A binder for this site on septicolysin had to cover a surface of mixed chemistry, where nonpolar side chains on a helix lay among lysines, glutamates and polar loop residues. Burying nonpolar surface is generally favorable, but any charged or polar group covered along with it gives up water and needs a partner in return.

Target sequence: MKLAEALSIRKELNRKIEQLQARLLANIKLQEGDEPTEPVEDLMKSLDNSLKTLEELIARINKTNMHTLHNGRTLTEMMAEKEVLTLRVSILRDVFNKANEGHDRYSRSEIKLITTIDVRNLSKQIDKLAEKLRKLDIEIQGLNFLVELED

Starting minibinder, 80 residues: SEERERENAERRNIASYALGVLVEAKKASEDMARGGLAYAQEVWRVYFESIPESEIDDPELGRLRRNLKRAIAEMERALQ

Predicted complex (target, then binder):
């Protein structure tokens, strides 16, 4: 199967495991006279099978990411760059929003608030990094569709 | 200019790549084909939406842009 299919199956398994947890919690303790809507033993067995499948799939996905090269970089390295770049853009957007917070109000206090950075330059930097992030994400997604999942 | 040629080469490469993704995704499953279509549509928005065909002076890029647009439209119809 393609890596993209494996990633989709992992996401579906995580969602299924969350549903199994909720169904277990709803059936593990009941009012006297009520019956479980589903046998707890069957739910536990389904959970065990799903967790075993998930563990195997995680290992295969990680192995595939480490063995996939694109322009001299592993898919793991590309994903790490994406994660850090996402965080960087998020932080700089928060800094930008904070820098503009005081400029939209008339200050009536005797203490003036000032901006300690060049806001226009920061905005340009954020736009450039966001474009880099979109393009990196496109590269990663494309590889997921073309790369086979390893055993 | 060097920058313009670098941008043209980047667009040529990603358009070819997106065409390949659509071919492979179609072979796999309907879910993969929908994912491949979404991917190609995102490539279009990021790399091609801002540049009309009339501004493209690279014949290879012009051809790839037309092919990608057509392949997206064909996949959209196939998945109705």
């Amino acid at each position: 199967m393609k890596l993209a299919e494996a990633l989709s199956i992992r996401k579906e398994l995580n969602r299924k495991i969350e549903q199994l947890q909720a169904r277990l919690l709803a059936n593990i303790k009941l009012q006297e006279g009520d019956e479980p809507t589903e046998p707890v033993e069957d739910l536990m067995k389904s959970l065990d099978n799903s967790l075993k499948t998930l563990e195997e799939l995680i290992a295969r996905i990680n192995k595939t990411n480490m063995h996939t090269l694109h322009n001299g970089r592993t898919l793991t390295e590309m994903m790490a760059e994406k994660e850090v770049l996402t965080l960087r853009v998020s932080i700089l957007r928060d800094v930008f929003n904070k820098a503009n917070e005081g400029h939209d109000r008339y200050s009536r206090s005797e203490i003036k608030l000032i901006t300690t950075i060049d806001v226009r330059n920061l905005s340009k930097q954020i736009d450039k990094l966001a474009e880099k992030l979109r393009k990196l994400d496109i590269e990663i997604q494309g590889l997921n569709f073309l790369v086979e999942l390893e055993d | 200019s060097e920058e313009r040629e670098r941008e043209n080469a980047e667009r040529r490469n990603i358009a070819s790549y997106a065409l390949g993704v659509l071919v492979e995704a179609k072979k796999a499953s309907e879910d993969m084909a929908r994912g491949g279509l979404a991917y190609a549509q995102e490539v279009w928005r990021v790399y091609f939406e801002s540049i009309p065909e009339s501004e493209i002076d690279d014949p290879e890029l012009g051809r790839l842009r037309r092919n990608l647009k057509r392949a997206i439209a064909e996949m959209e119809r196939a998945l109705q």

All structures and binding outcomes described here were computational predictions, and none was measured.

The starting binder met the target with two helices. The first presented E10, I14, Y17, V21, E24 and A25, and the second M32, Y39, E42, V46 and Y47, mostly to the target helix spanning R134 to L146. Each variant was made from, and compared with, the incumbent, meaning the best design up to that point.

## Y47→W

The Y47→W variant was predicted to bind the target less well and was dropped. On the binder's second helix, Y47 had rested against target K135 and I138, whereas tryptophan kept only the contact with K135. The larger ring probably could not settle against both residues.

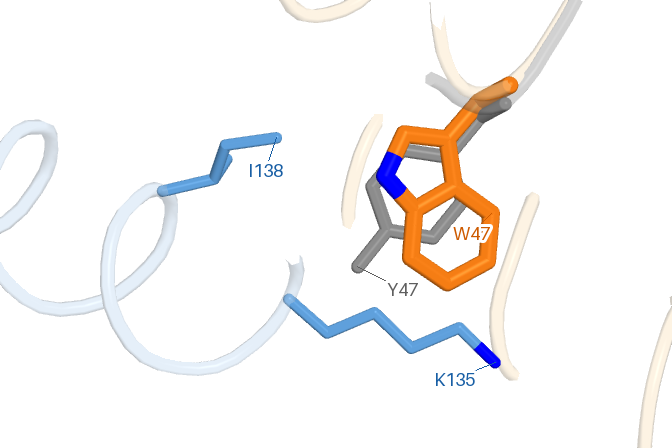
Y47→W beside target K135 and I138, with the old side chain in gray, the new one in orange and target residues in blue. These views use one predicted model apiece and draw its polar contacts as dashes; the text goes by what most predictions agree on, which may be fewer bonds.

## A25→L

With A25→L, predicted binding moved in neither direction, and the starting design remained the incumbent. Leucine met target F145 from the first helix, as alanine had. Binder Y39 gained contact with F145 but lost its hydrogen bond to the backbone of target I138, so the added bulk appeared to rearrange contacts without net benefit.

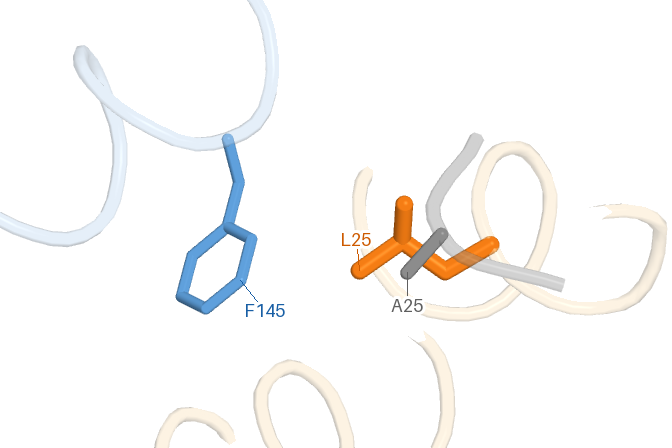
A25→L beside target F145.

## G20→A

For G20→A, the predicted outcome was a gain of affinity, and this variant became the incumbent. Glycine in the first helix had only grazed target L146, whereas the alanine methyl group sat against it. Binder Y17 also exchanged contact with target G142 for H70. The added nonpolar contact and alanine's greater helix propensity may both have helped.

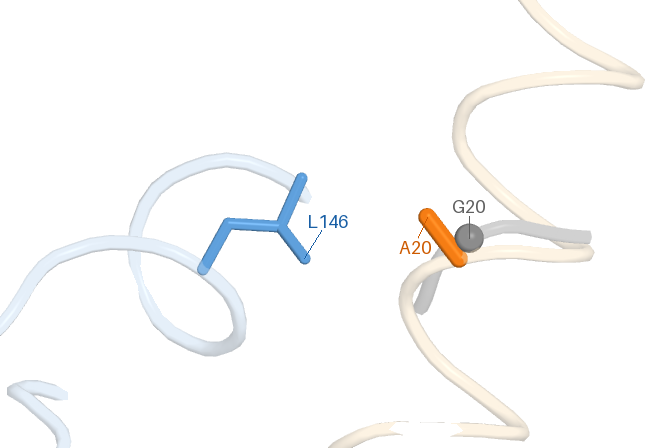
G20→A beside target L146.

## A28→R

A28→R seemed to leave computed affinity about where it was, and it was not retained. Alanine in this binder loop had scarcely reached target E5. Arginine formed salt bridges with target E5 and E148 but also lay against the positively charged target K2, while binder A25 lost contact with target F145. Repulsion and desolvation plausibly offset the new ion pairs.

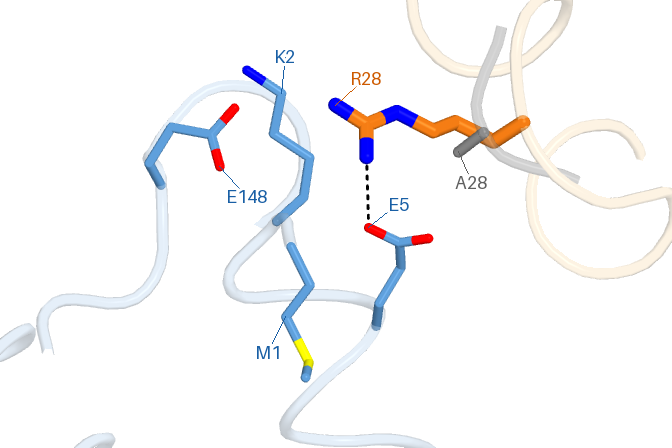
A28→R with target M1, K2, E5 and E148.

## V21→A/M32→R

The V21→A/M32→R variant was predicted to bind far less well and was discarded. V21, on the first helix, had fitted against target G142, F145 and L146, of which alanine reached only F145. M32, on the second, had covered target A4, E5 and F145, of which arginine kept only E5. Binder E24 and A25 also lost contact with target L146 and F145, respectively. Thinner nonpolar packing was the likely cause, although this variant could not apportion the loss between the changes.

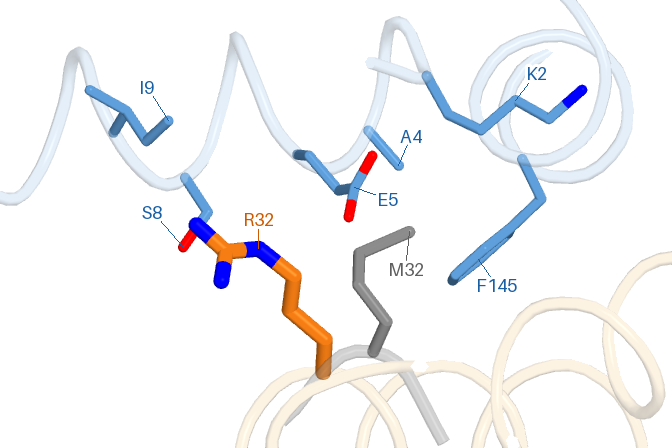
M32→R with nearby target residues, including A4, E5 and F145.

## A25→I

With A25→I, modelled binding showed no clear shift, so alanine stayed. Although larger, isoleucine only brushed target F145, which alanine had contacted directly, and binder Y39 lost its hydrogen bond to the backbone of target I138. As with leucine, extra bulk at this first-helix position seemed to offer nothing.

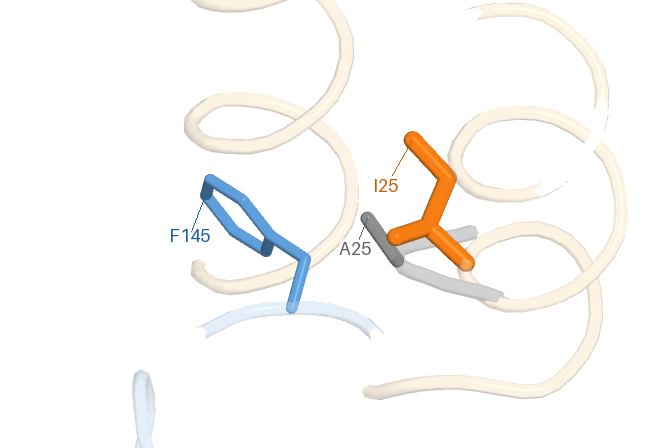
A25→I beside target F145.

## E42→D

For E42→D, the predicted outcome was a loss of affinity, and the incumbent stood. Glutamate on the second helix had leaned on target I138, whereas aspartate made only glancing contact with target I138 and Q141. New contacts from binder Y17 to target G142 and L143 did not compensate. Because the charge was conserved, the shorter reach of aspartate was the more likely explanation.

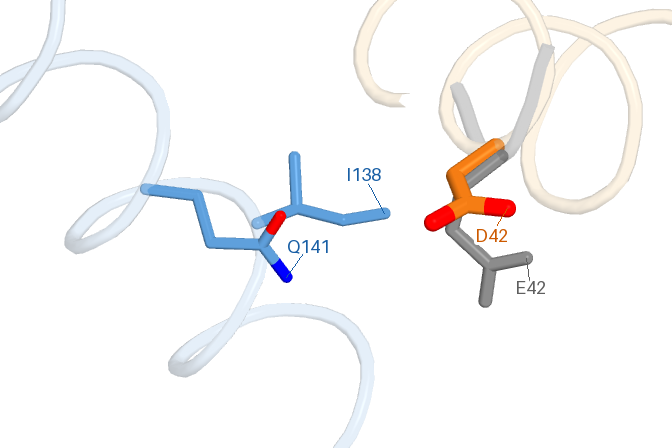
E42→D with target I138 and Q141.

## M32→H/V46→M

M32→H/V46→M left computed affinity far lower, and neither change was kept. Both lay on the second helix. Histidine retained contact with target E5 and F145 and traded A4 for K2, while M46 reached target R134 and K135 as well as the I138 that valine had touched. Binder V43 gained contact with target I138, and binder A25 lost target F145. These contacts did not explain so large a decline, and neither change could be singled out.

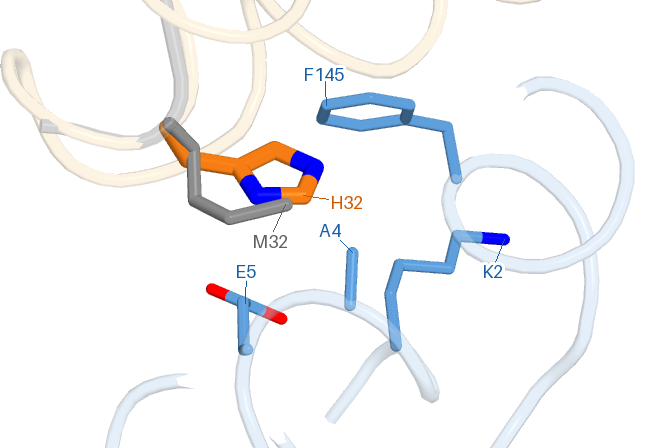
M32→H with target K2, A4, E5 and F145.

## Y17→I/G36→M

The Y17→I/G36→M variant was predicted to bind better and became the incumbent, carrying G20→A with it. On the first helix, Y17 had contacted target H70 and L146, whereas isoleucine contacted H70 and G142. On the second, methionine lay against target F145, which glycine had hardly reached.

Binder N13 gained hydrogen bonds to target H70 and E139, and binder I14 also met E139. Binder E24, A25 and M32 lost contact with target L146, F145 and A4, respectively. The smaller residue at position 17 may have let the first helix settle closer while methionine covered more of the target's aromatic ring, but neither change was tested alone.

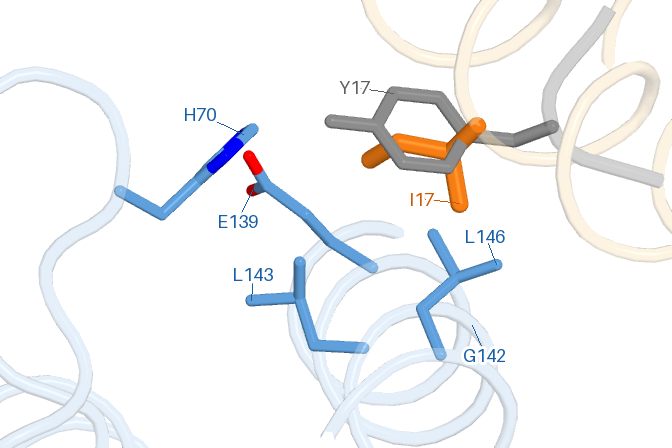
Y17→I with target H70, E139, G142, L143 and L146.

## Y39→M

With Y39→M, predicted binding held roughly level, and tyrosine was retained. From the second helix, Y39 had spanned target I138, Q141, G142 and F145 and donated a hydrogen bond to the I138 backbone. Methionine kept only G142 and F145. Binder V46 gained target K135, and binder Y47 lost target I138. The hydrogen bond thus appeared dispensable when nonpolar contact with G142 and F145 remained.

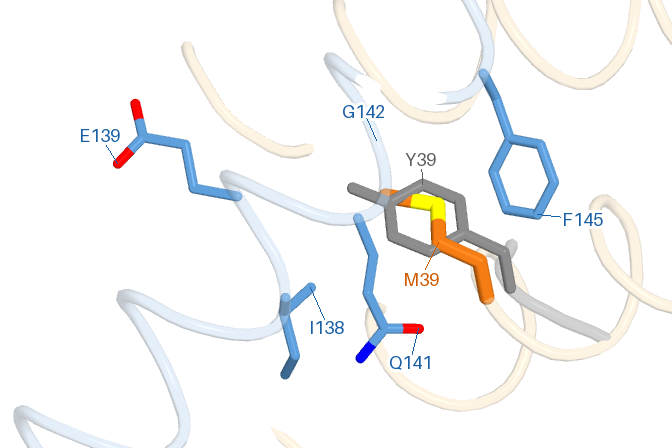
Y39→M with nearby target residues, including I138, Q141, G142 and F145.

## I14→L/M32→R

For I14→L/M32→R, the prediction was essentially no change in affinity, and the pair was set aside. Leucine on the first helix reproduced isoleucine's contacts with target I138 and E139. Arginine gave up methionine's contact with target F145 but formed a salt bridge with target E5. Its tolerance here suggested that V21→A had driven the earlier loss with V21→A/M32→R, although the salt bridge and the coverage of F145 by binder M36 had both been absent then.

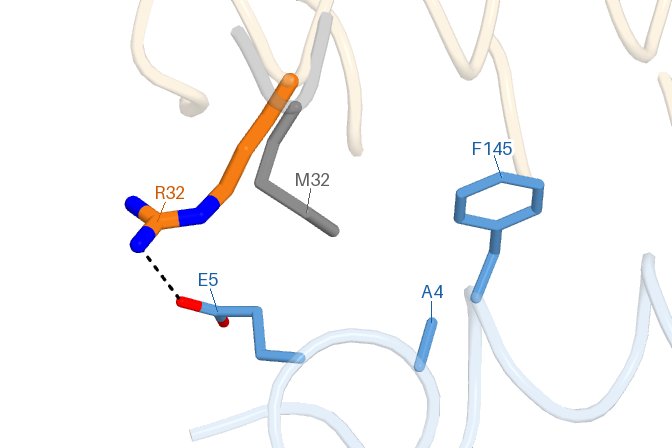
M32→R with target A4, E5 and F145.

## Y39→W

Y39→W appeared to leave expected affinity unaltered, and the incumbent stood. Tryptophan preserved tyrosine's contacts with target I138, Q141, G142 and F145, including the backbone hydrogen bond, and binder V46 picked up target K135. The indole, also an aromatic hydrogen-bond donor, presumably did the same work as the phenol.

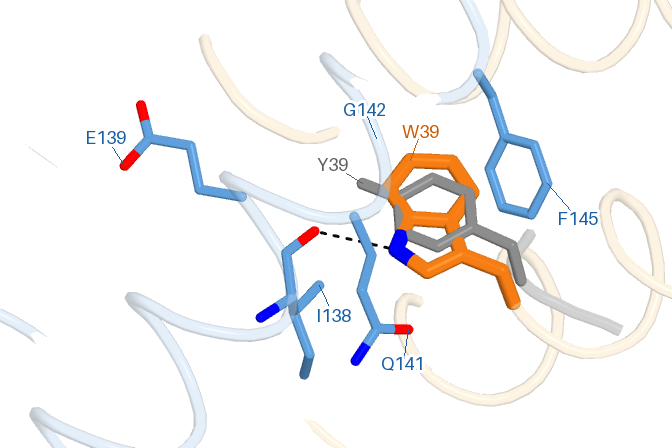
Y39→W with nearby target residues, including I138, Q141, G142 and F145.

## A20→L

The A20→L variant brought neither gain nor loss in predicted binding and was not carried forward. Leucine rested on target L146, as alanine had, and found no further partner. A methyl group seemed sufficient at this first-helix position.

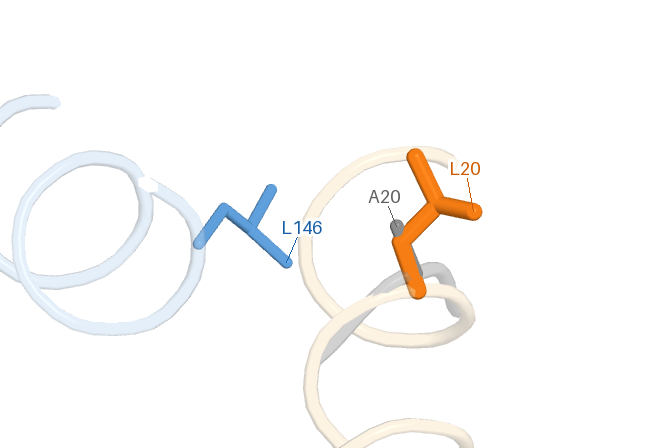
A20→L beside target L146.

## G35→F/Y39→W

With G35→F/Y39→W, modelled binding stayed about level, and neither second-helix change was adopted. Phenylalanine turned glycine's marginal approach to target F145 into direct contact. Tryptophan again matched tyrosine's contacts, and binder V46 again reached target K135. Since Y39→W alone had been neutral, the added phenyl ring apparently contributed little, perhaps because the binder already covered F145 well.

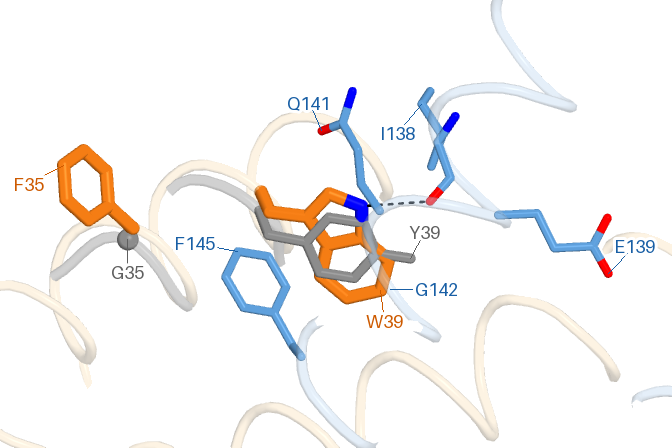
G35→F/Y39→W with nearby target residues, including I138, G142 and F145.

## I56→D

For I56→D, the predicted outcome was no appreciable change in affinity, and isoleucine stayed. Neither residue made a persistent contact with the target from this binder loop, which probably explained why replacing a nonpolar side chain with a charged one mattered so little.

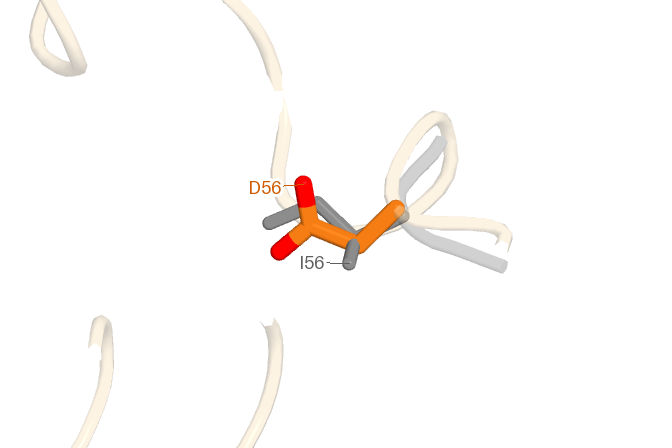
I56→D, with no target residue near enough to be drawn.

## V21→W/V43→M

V21→W/V43→M left predicted affinity far lower and was rejected. In the incumbent, V21 on the first helix nestled against target G142, F145 and L146, while V43 on the second only skimmed target I138. The variant could not be placed reliably on the target, so its contacts could not be interpreted. Crowding by tryptophan in the space that valine had filled was plausible, but an effect of V43→M could not be excluded.

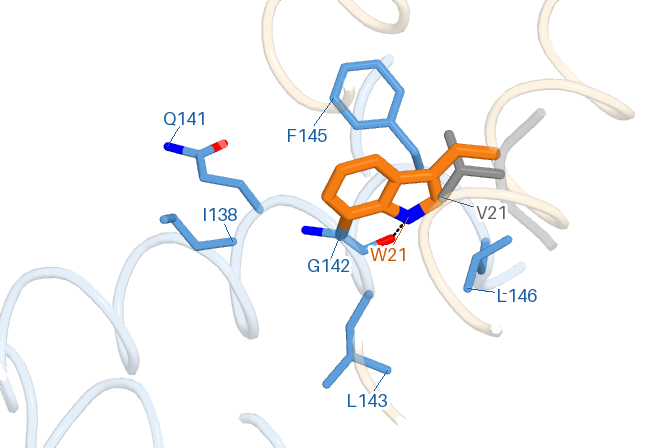
V21→W with nearby target residues, including G142, F145 and L146.

## I17→L/Y39→R

The I17→L/Y39→R variant was predicted to bind more weakly and was dropped. Leucine kept isoleucine's contact with target G142 and added E139, L143 and L146 but left H70, and binder N13 lost its hydrogen bond to that histidine. Arginine retained target Q141 and F145 but lost I138, G142 and the backbone hydrogen bond. Either the withdrawal from H70 or a charged group in place of nonpolar cover over G142 could have been responsible.

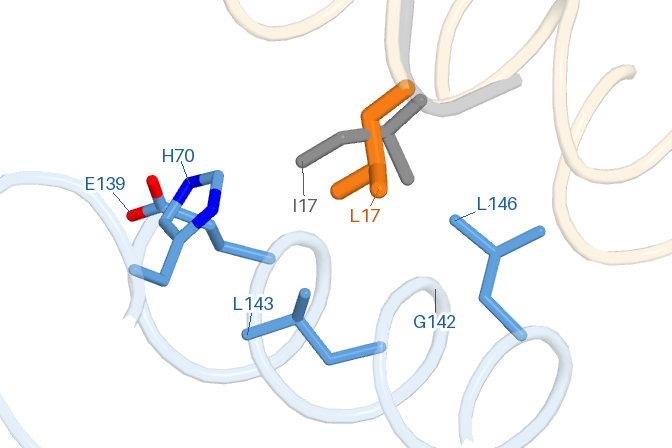
I17→L with target H70, E139, G142, L143 and L146.

## Overall design and site preferences

The best design combined Y17→I/G20→A/G36→M. It was predicted to bind far better than the start, and its interface was modelled with confidence.

Final sequence: SEERERENAERRNIASIALAVLVEAKKASEDMARGMLAYAQEVWRVYFESIPESEIDDPELGRLRRNLKRAIAEMERALQ

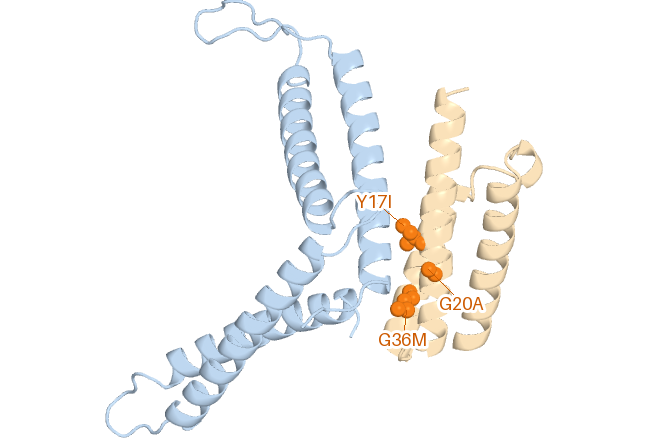
The whole final complex, with the target in pale blue, the binder in pale orange and side chains that differ from the start as orange spheres.

The predictions favored close nonpolar coverage of target I138, G142, F145 and L146. On the binder's first helix, this meant a compact valine at position 21 and at least a methyl group at position 20. Isoleucine at 17 and methionine at 36 were favored as a pair. On the second helix, position 39 accepted tyrosine, tryptophan or methionine over target G142 and F145, while target I138 was better served by glutamate than aspartate at binder position 42, and by tyrosine than tryptophan at 47.

Polar contacts bordered this patch in the final model. Binder E10 and E24 formed salt bridges with target K135 and K2, respectively, and binder N13 hydrogen-bonded to target H70, N71 and E139, although none of these binder positions was varied.

Extra bulk at binder positions 25 and 35, or beyond alanine at 20, brought no predicted benefit, nor did variants with new salt bridges from 28 or 32. Besides E42→D and Y47→W, the predictions disfavored the paired changes that shrank or enlarged V21, the combination M32→H/V46→M and, less severely, I17→L/Y39→R.